# Fitting a minibinder to the strands of a flagellar protein domain

An exposed β-strand poses a mixed chemical problem: its backbone offers hydrogen bonds in fixed directions, while its side chains can place greasy and charged groups side by side. The site studied here, on a flagellar assembly protein T C-terminal domain-containing protein from unclassified Candidatus Rokubacteria, had this character.

Target sequence: MDTTRIVVDLTAADGVRPGTLLSLRRDKIPIVHPVTGEVLGELDEEVATARVTETRAKFSVADVQSVAAGTQIQVKDQVVLK

Starting minibinder, 70 residues: MSEREARRERRRRARIRRMIEIWRELLAEGFDDDEYYLAFEEDDGSRRLMLAKDLAADLDRLEAEYEALQ

This is the structural model for those sequences.
Amino acid sequence: MDTTRIVVDLTAADGVRPGTLLSLRRDKIPIVHPVTGEVLGELDEEVATARVTETRAKFSVADVQSVAAGTQIQVKDQVVLK
Amino acid sequence: MSEREARRERRRRARIRRMIEIWRELLAEGFDDDEYYLAFEEDDGSRRLMLAKDLAADLDRLEAEYEALQ
């Protein structure tokens, strides 16, 4: 997949404008209770950033700006405001 | 049917409607090549990447589902 364009349902009403950075994050490391073996949660890590290039009434467009070495963005990666 | 289930269903319908509205605006603006990701808010408040082509392939089903819930 060579696609670097992302459309999000965040807009100026959410504080987004051209130049706003988005963090792309991936769930990676389960936090496991050392006694019970219960999965208590997961740590995530940033795999890429994207920069908003335009905002519209109902959505904004961003382009992937950088990707962590040795990885690529994937379906299900989380998008959050940076 | 419980009230909790009814509220969850109303939120799901609202989310589907919003996705369809944004998708149609994207197509009207010339984003019709399906070569991008989407990240729309889920019921839990998170946004996760999906492929635009996967939504496009599912659009008729989603619209039919939305109409059936009206």
């Amino acid at each position: 997949m060579d696609t670097t364009r992302i459309v999000v349902d965040l807009t100026a009403a959410d504080g987004v404008r051209p130049g706003t950075l988005l963090s792309l994050r991936r769930d990676k490391i389960p936090i496991v209770h050392p006694v019970t073996g219960e999965v208590l949660g997961e740590l995530d890590e940033e795999v890429a950033t994207a920069r908003v290039t335009e905002t519209r009434a109902k959505f904004s467009v961003a382009d992937v700006q950088s990707v962590a070495a040795g990885t690529q963005i994937q379906v299900k990666d989380q998008v959050v405001l940076k | 049917m419980s009230e909790r289930e009814a509220r969850r269903e109303r939120r799901r319908r609202a989310r589907i409607r919003r996705m369809i509205e944004i998708w149609r605006e994207l197509l009207a603006e010339g984003f019709d090549d399906d070569e991008y990701y989407l990240a729309f808010e889920e019921d839990d408040g998170s946004r996760r990447l999906m492929l635009a082509k996967d939504l496009a392939a599912d659009l008729d089903r989603l619209e039919a589902e939305y109409e059936a819930l009206q």

Below, target residues are always labelled as such, and all others belong to the binder. Initially, the binder's first strand paired with the backbone of target R5, V7 and D9, and its second with target K76 and D77. Its first helix lay across target F59 and nearby charged residues.

All structures and outcomes were computed from models of the complex, and none was measured. Each trial altered the running best, at first the starting design, and was compared with it.

## Trial 1: I22D + Y36E

I22, in the first helix, rested on target F59, and loop residue Y36 lay against target R5 and V7. The predicted effect of making both acidic was negative. D22 and E36 formed salt bridges with target K58 and R5, respectively, but these probably did not repay the lost nonpolar contact.

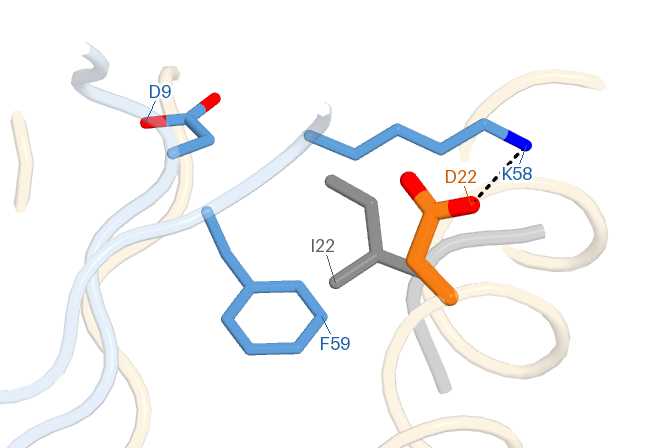
I22D near target D9, K58 and F59, with the old side chain gray, the new one orange and target residues blue. Each close-up shows one of several predicted models, with close polar atoms joined by dashes; the description keeps to bonds found in a majority of the models.

## Trial 2: L26W + M50L

Helix residue L26 touched target V7 and F59, while M50, in the second strand, grazed target V75. The pair brought a predicted loss. Both replacements kept those partners, but F31 lost contact with target V61, suggesting that the bulky tryptophan disturbed its neighbours.

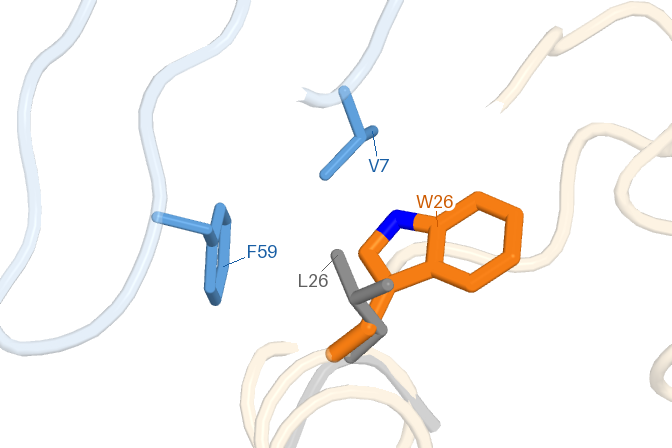
L26W beside target V7 and F59.

## Trial 3: R18F + A39L

R18, in the helix, formed a salt bridge with target D9. A39, in the first strand, made backbone hydrogen bonds with target V7 and D9 and touched target V79. The substitutions were predicted to be severely damaging. F18 could not keep the bridge, and L39 reached target I6 and V8 but lost the bond to target D9. A larger side chain may have strained the strand pairing.

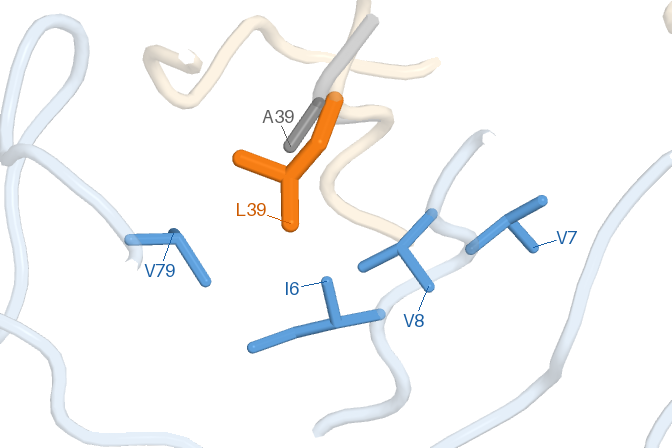
A39L among target I6, V7, V8 and V79.

## Trial 4: Y36L + K53M

Y36 covered target R5 and V7, whereas K53, in the second helix, only brushed target M1. This pair was predicted to be tolerated, and the running best stayed. L36 touched only target R5, and M53 had no steady partner, so the tyrosine's reach to target V7 seemed dispensable here.

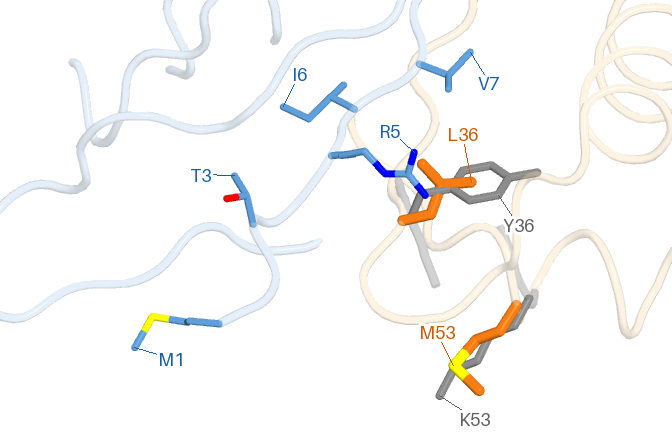
Y36L and K53M with target M1, T3, R5, I6 and V7.

## Trial 5: L26V + L38W

Both L26 and first-strand L38 leaned on target V7, with L26 also meeting target F59. A predicted loss followed. W38 still touched target V7, but the shorter V26 reached only target F59. Either looser helix packing or added bulk on the strand could have been responsible.

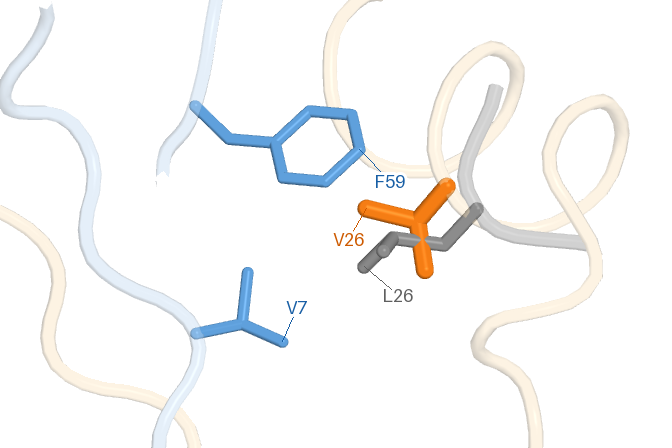
L26V next to target V7 and F59.

## Trial 6: A39N + K53N

Asparagine replaced both A39, in the strand pairing beside target V79, and K53, at the fringe near target M1. The predicted effect was strongly negative. N53 made no stable contact. N39 hydrogen-bonded to the backbone of target V7 but no longer to target D9, and its amide was probably ill suited to the nonpolar space by target V8 and V79.

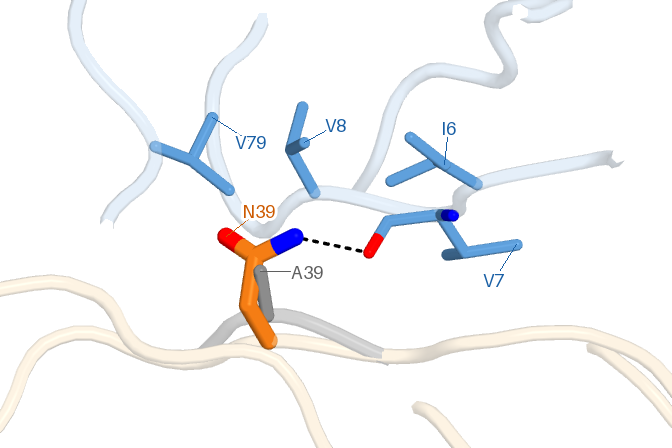
A39N amid target I6, V7, V8 and V79.

## Trial 7: I22M + A39Y

I22 sat against target F59, and the A39 methyl against target V79. Replacing them was predicted to be damaging. M22 kept its partner and added target D9. Y39 made a new hydrogen bond to target D9, but the backbone bonds from positions 39 and 41 to that residue disappeared, again suggesting little room at 39.

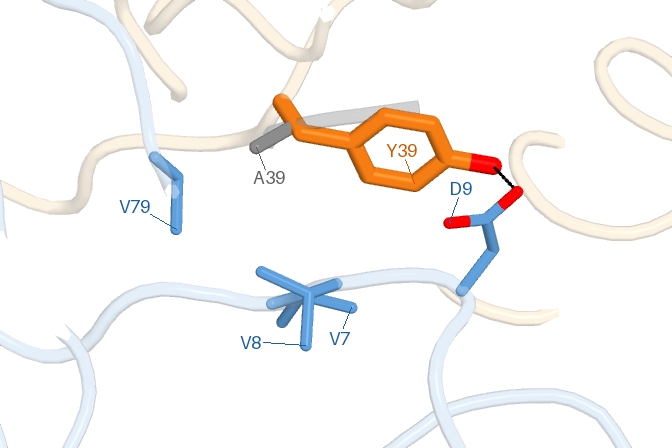
A39Y with target V7, V8, D9 and V79.

## Trial 8: I22Y + Y36L

These substitutions changed the isoleucine on target F59 and the tyrosine on target R5 and V7. The result was a predicted loss. Y22 left target F59 for target D9 and K58, and R18 lost its salt bridge. Since Y36L had been tolerated in trial 4, the ring at 22 was the likelier cause.

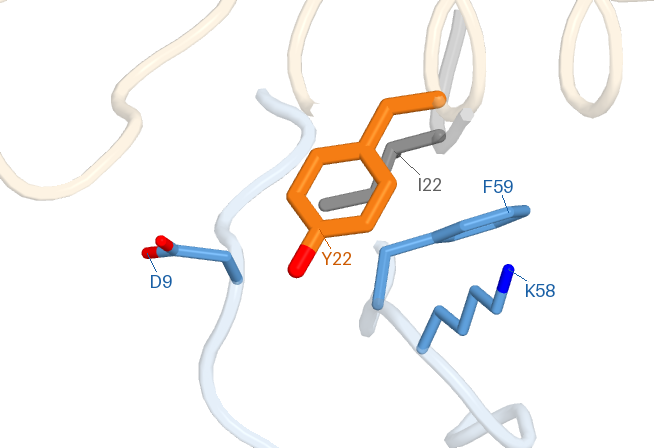
I22Y near target D9, K58 and F59.

## Trial 9: E3F + Y37L

E3, early in the helix, had no regular target partner. First-strand Y37 touched target T3, I6 and I73 while its backbone paired with target R5 and V7. The predicted effect was positive, and this design became the running best. L37 preserved the pairing and met target M1 and I6, while F3 stayed off the interface. Leucine may have fitted more easily, though neither substitution was tested alone.

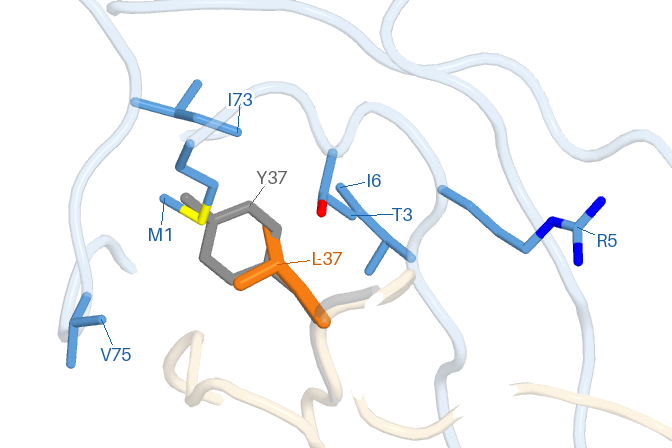
Y37L with target M1, T3, R5, I6, I73 and V75.

## Trial 10: D33P + L38T

Loop residue D33, originally bridged to target R5, by now had no lasting contact, and L38 rested on target V7. The pair gave a predicted gain and was carried forward. P33 had no target partner and T38 only skimmed target V7, while F40 gained target V7 and V8 and A39 lost its bond to target D9. The contacts did not clearly explain the gain, although proline can stiffen a loop and threonine favors strands.

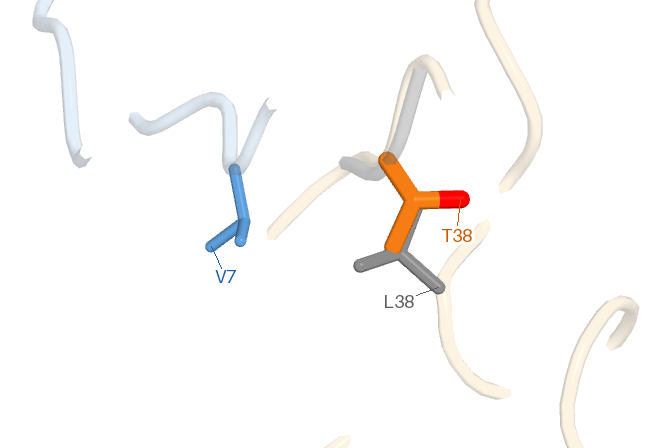
L38T beside target V7.

## Trial 11: Y36E + R47Y

Y36 lay over target R5 and V7. Loop residue R47 formed a salt bridge with target D9, touched target L10 and paired with the backbone of target V79. A large predicted loss resulted. E36 bridged to target R5, while Y47 kept the backbone bond but gave up the salt bridge. That missing charge pair may have mattered, though Y36E had also featured in an earlier loss.

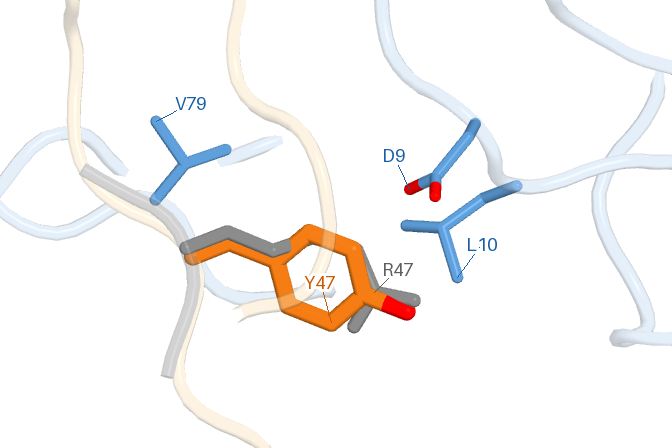
R47Y with target D9, L10 and V79.

## Trial 12: E5A + F31W

Helix residue E5 lay off the interface, and loop residue F31 touched target V7 and V61. The substitutions were predicted to be advantageous, and both joined the running best. A5 remained uninvolved and W31 held only target V61, but W23 and T38 now engaged target V7, with T38 hydrogen-bonding to its backbone. The larger ring may have helped indirectly by resettling its neighbours.

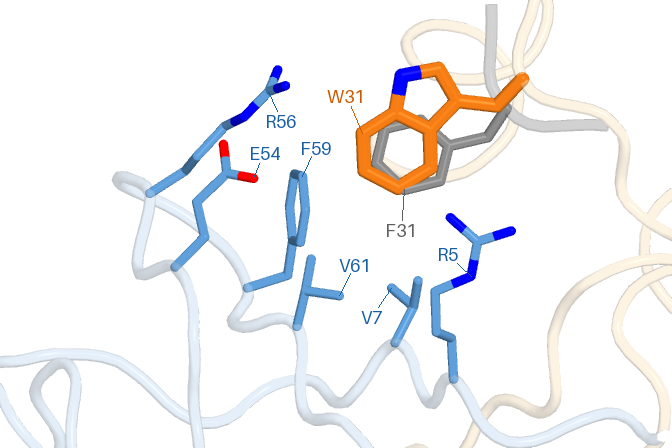
F31W with target R5, V7, E54, R56, F59 and V61.

## Trial 13: F40R + L49N

Loop residue F40 lay against target D9. L49, in the second strand, nestled among target I6, D77 and V79. The pair was predicted to be highly damaging. R40 hardly reached target D9, and N49 kept only the backbone bonds to target K76 and D77. Strand pairing apparently could not compensate for the lost side-chain packing.

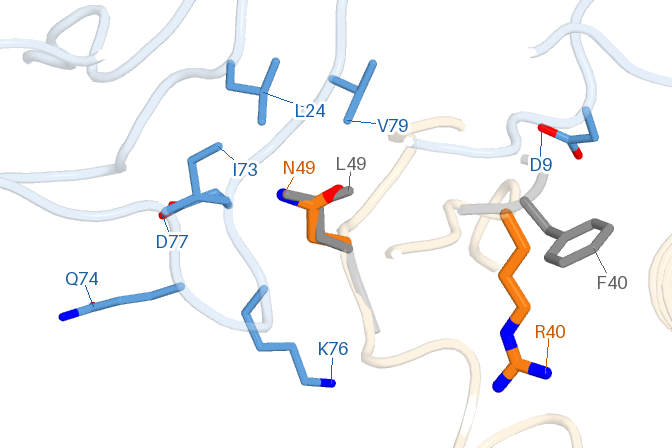
L49N and F40R with target D9, L24, I73, Q74, K76, D77 and V79.

## Trial 14: E41R + R48M

Loop residue E41 hydrogen-bonded through its backbone to target D9. Second-strand R48 bridged to target D27, bonded to the backbone of target K76 and touched target Q78. The predicted effect was neutral, and neither substitution was kept. R41 retained the backbone bond, while M48 merely leaned on target K76. The polar contacts of R48 perhaps added little because water competed for them.

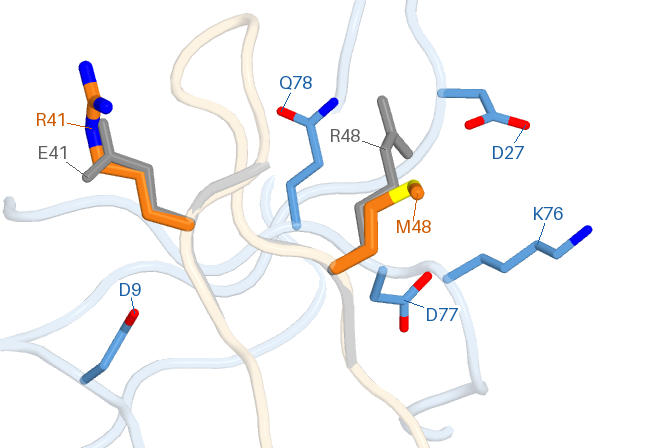
R48M and E41R with target D9, D27, K76, D77 and Q78.

## Trial 15: L26Q + Y36M

L26 and Y36 shared target V7, and also met target F59 and R5, respectively. Here the predicted loss was large. Both replacements let go of target V7, and the helix lost salt bridges from R18 to target D9 and from E25 to target R56. A polar glutamine on this nonpolar patch may have unsettled the helix.

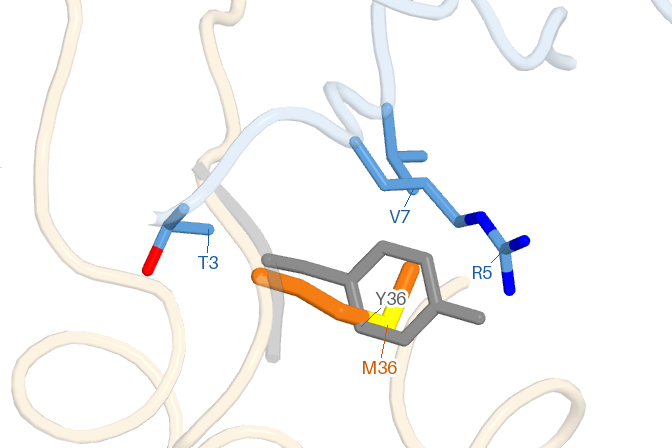
Y36M near target T3, R5 and V7.

## Trial 16: R18Q + E41A

Both old residues engaged target D9, R18 by charge and E41 through its backbone. Their replacement was predicted to be tolerated, leaving the running best unchanged. Q18 lost the bridge and only grazed target K58, while A41 kept the backbone bond. Neither original side chain appeared essential, although opposing effects could have cancelled.

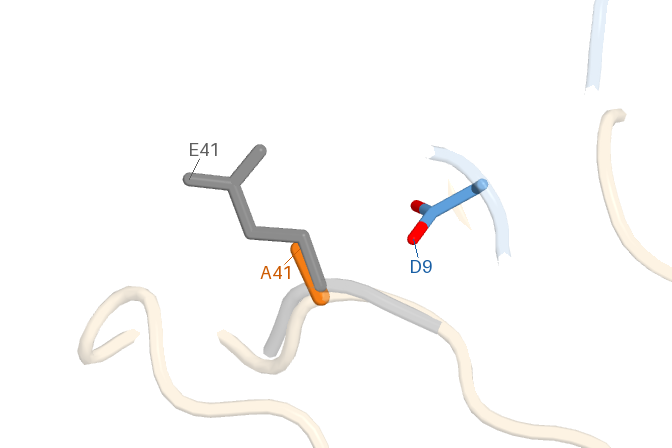
E41A beside target D9.

## Trial 17: W31F + L37Y

This trial restored two starting residues, replacing W31 on target V61 and L37 on target T3 and I6. Little change was predicted, so W31 and L37 stayed. F31 made only glancing contact with target R56, while Y37 kept the strand pairing and hydrogen-bonded to the backbone of target I73. The earlier gains may therefore have depended on context or on the accompanying substitutions.

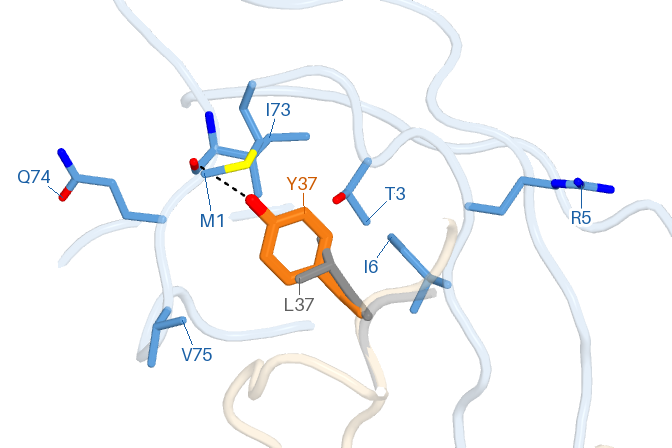
L37Y with target M1, T3, R5, I6, I73, Q74 and V75.

## Trial 18: E29Y + E35F

E29, in the helix, and E35, in the following loop, formed salt bridges with target R56 and R5, respectively. The predicted effect was sharply negative. Y29 still touched and hydrogen-bonded to target R56, but F35 found no steady partner, and E25 also lost its bridge to target R56. Neutral rings seemed poor substitutes for acids facing these arginines.

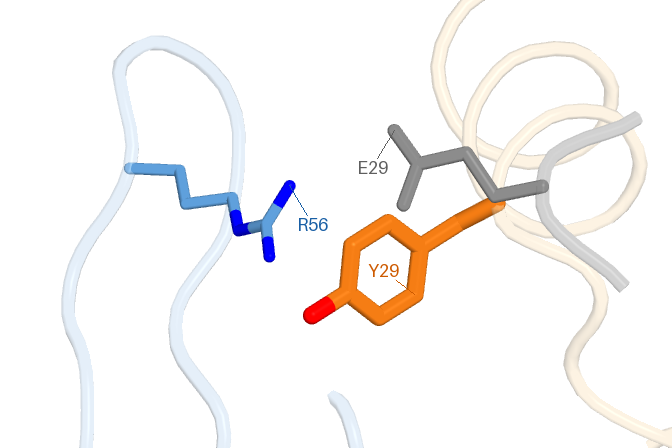
E29Y next to target R56.

## What this target wants from a binder

The overall best design came from trial 12 and carried E3F + E5A + F31W + D33P + Y37L + L38T. It showed a large predicted gain over the start, and its interface was modelled with confidence.

Final sequence: MSFRAARRERRRRARIRRMIEIWRELLAEGWDPDEYLTAFEEDDGSRRLMLAKDLAADLDRLEAEYEALQ

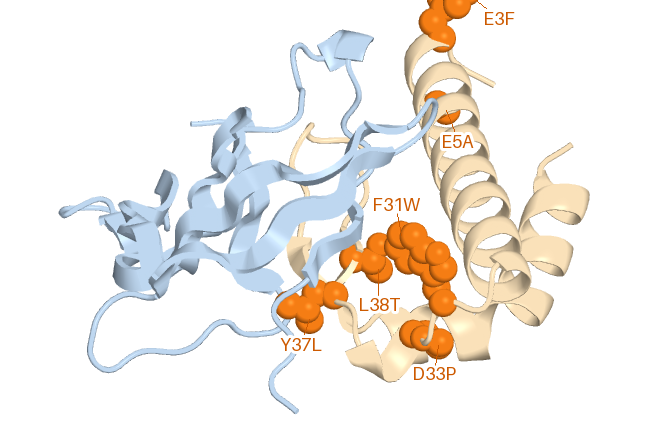
The whole final complex, with the target pale blue, the binder pale orange and side chains that differ from the start as orange spheres.

The predictions favored a binder anchored by backbone pairing: positions 37 and 39 with target R5, V7 and D9, and positions 47 and 49 with target K76, D77 and V79. Within that frame they favored a small alanine at 39, leucine at 49 against target I6 and V79, and medium aliphatic side chains at 22 and 26 over target F59. Threonine suited 38, while 31 accommodated tryptophan or phenylalanine, and 37 leucine or tyrosine.

Around this core, they favored acids at 29 and 35 facing target R56 and R5, and arginine at 47 facing target D9. The charges at 18, 41 and 48 appeared more negotiable.

Because substitutions came in pairs, these preferences remain inferences. With that caution, the predictions argued against enlarging 39, placing polar side chains at 22, 26 or 49, resizing the leucine at 26, putting glutamate at 36, and trading the charges at 29, 35 or 47 for aromatic rings.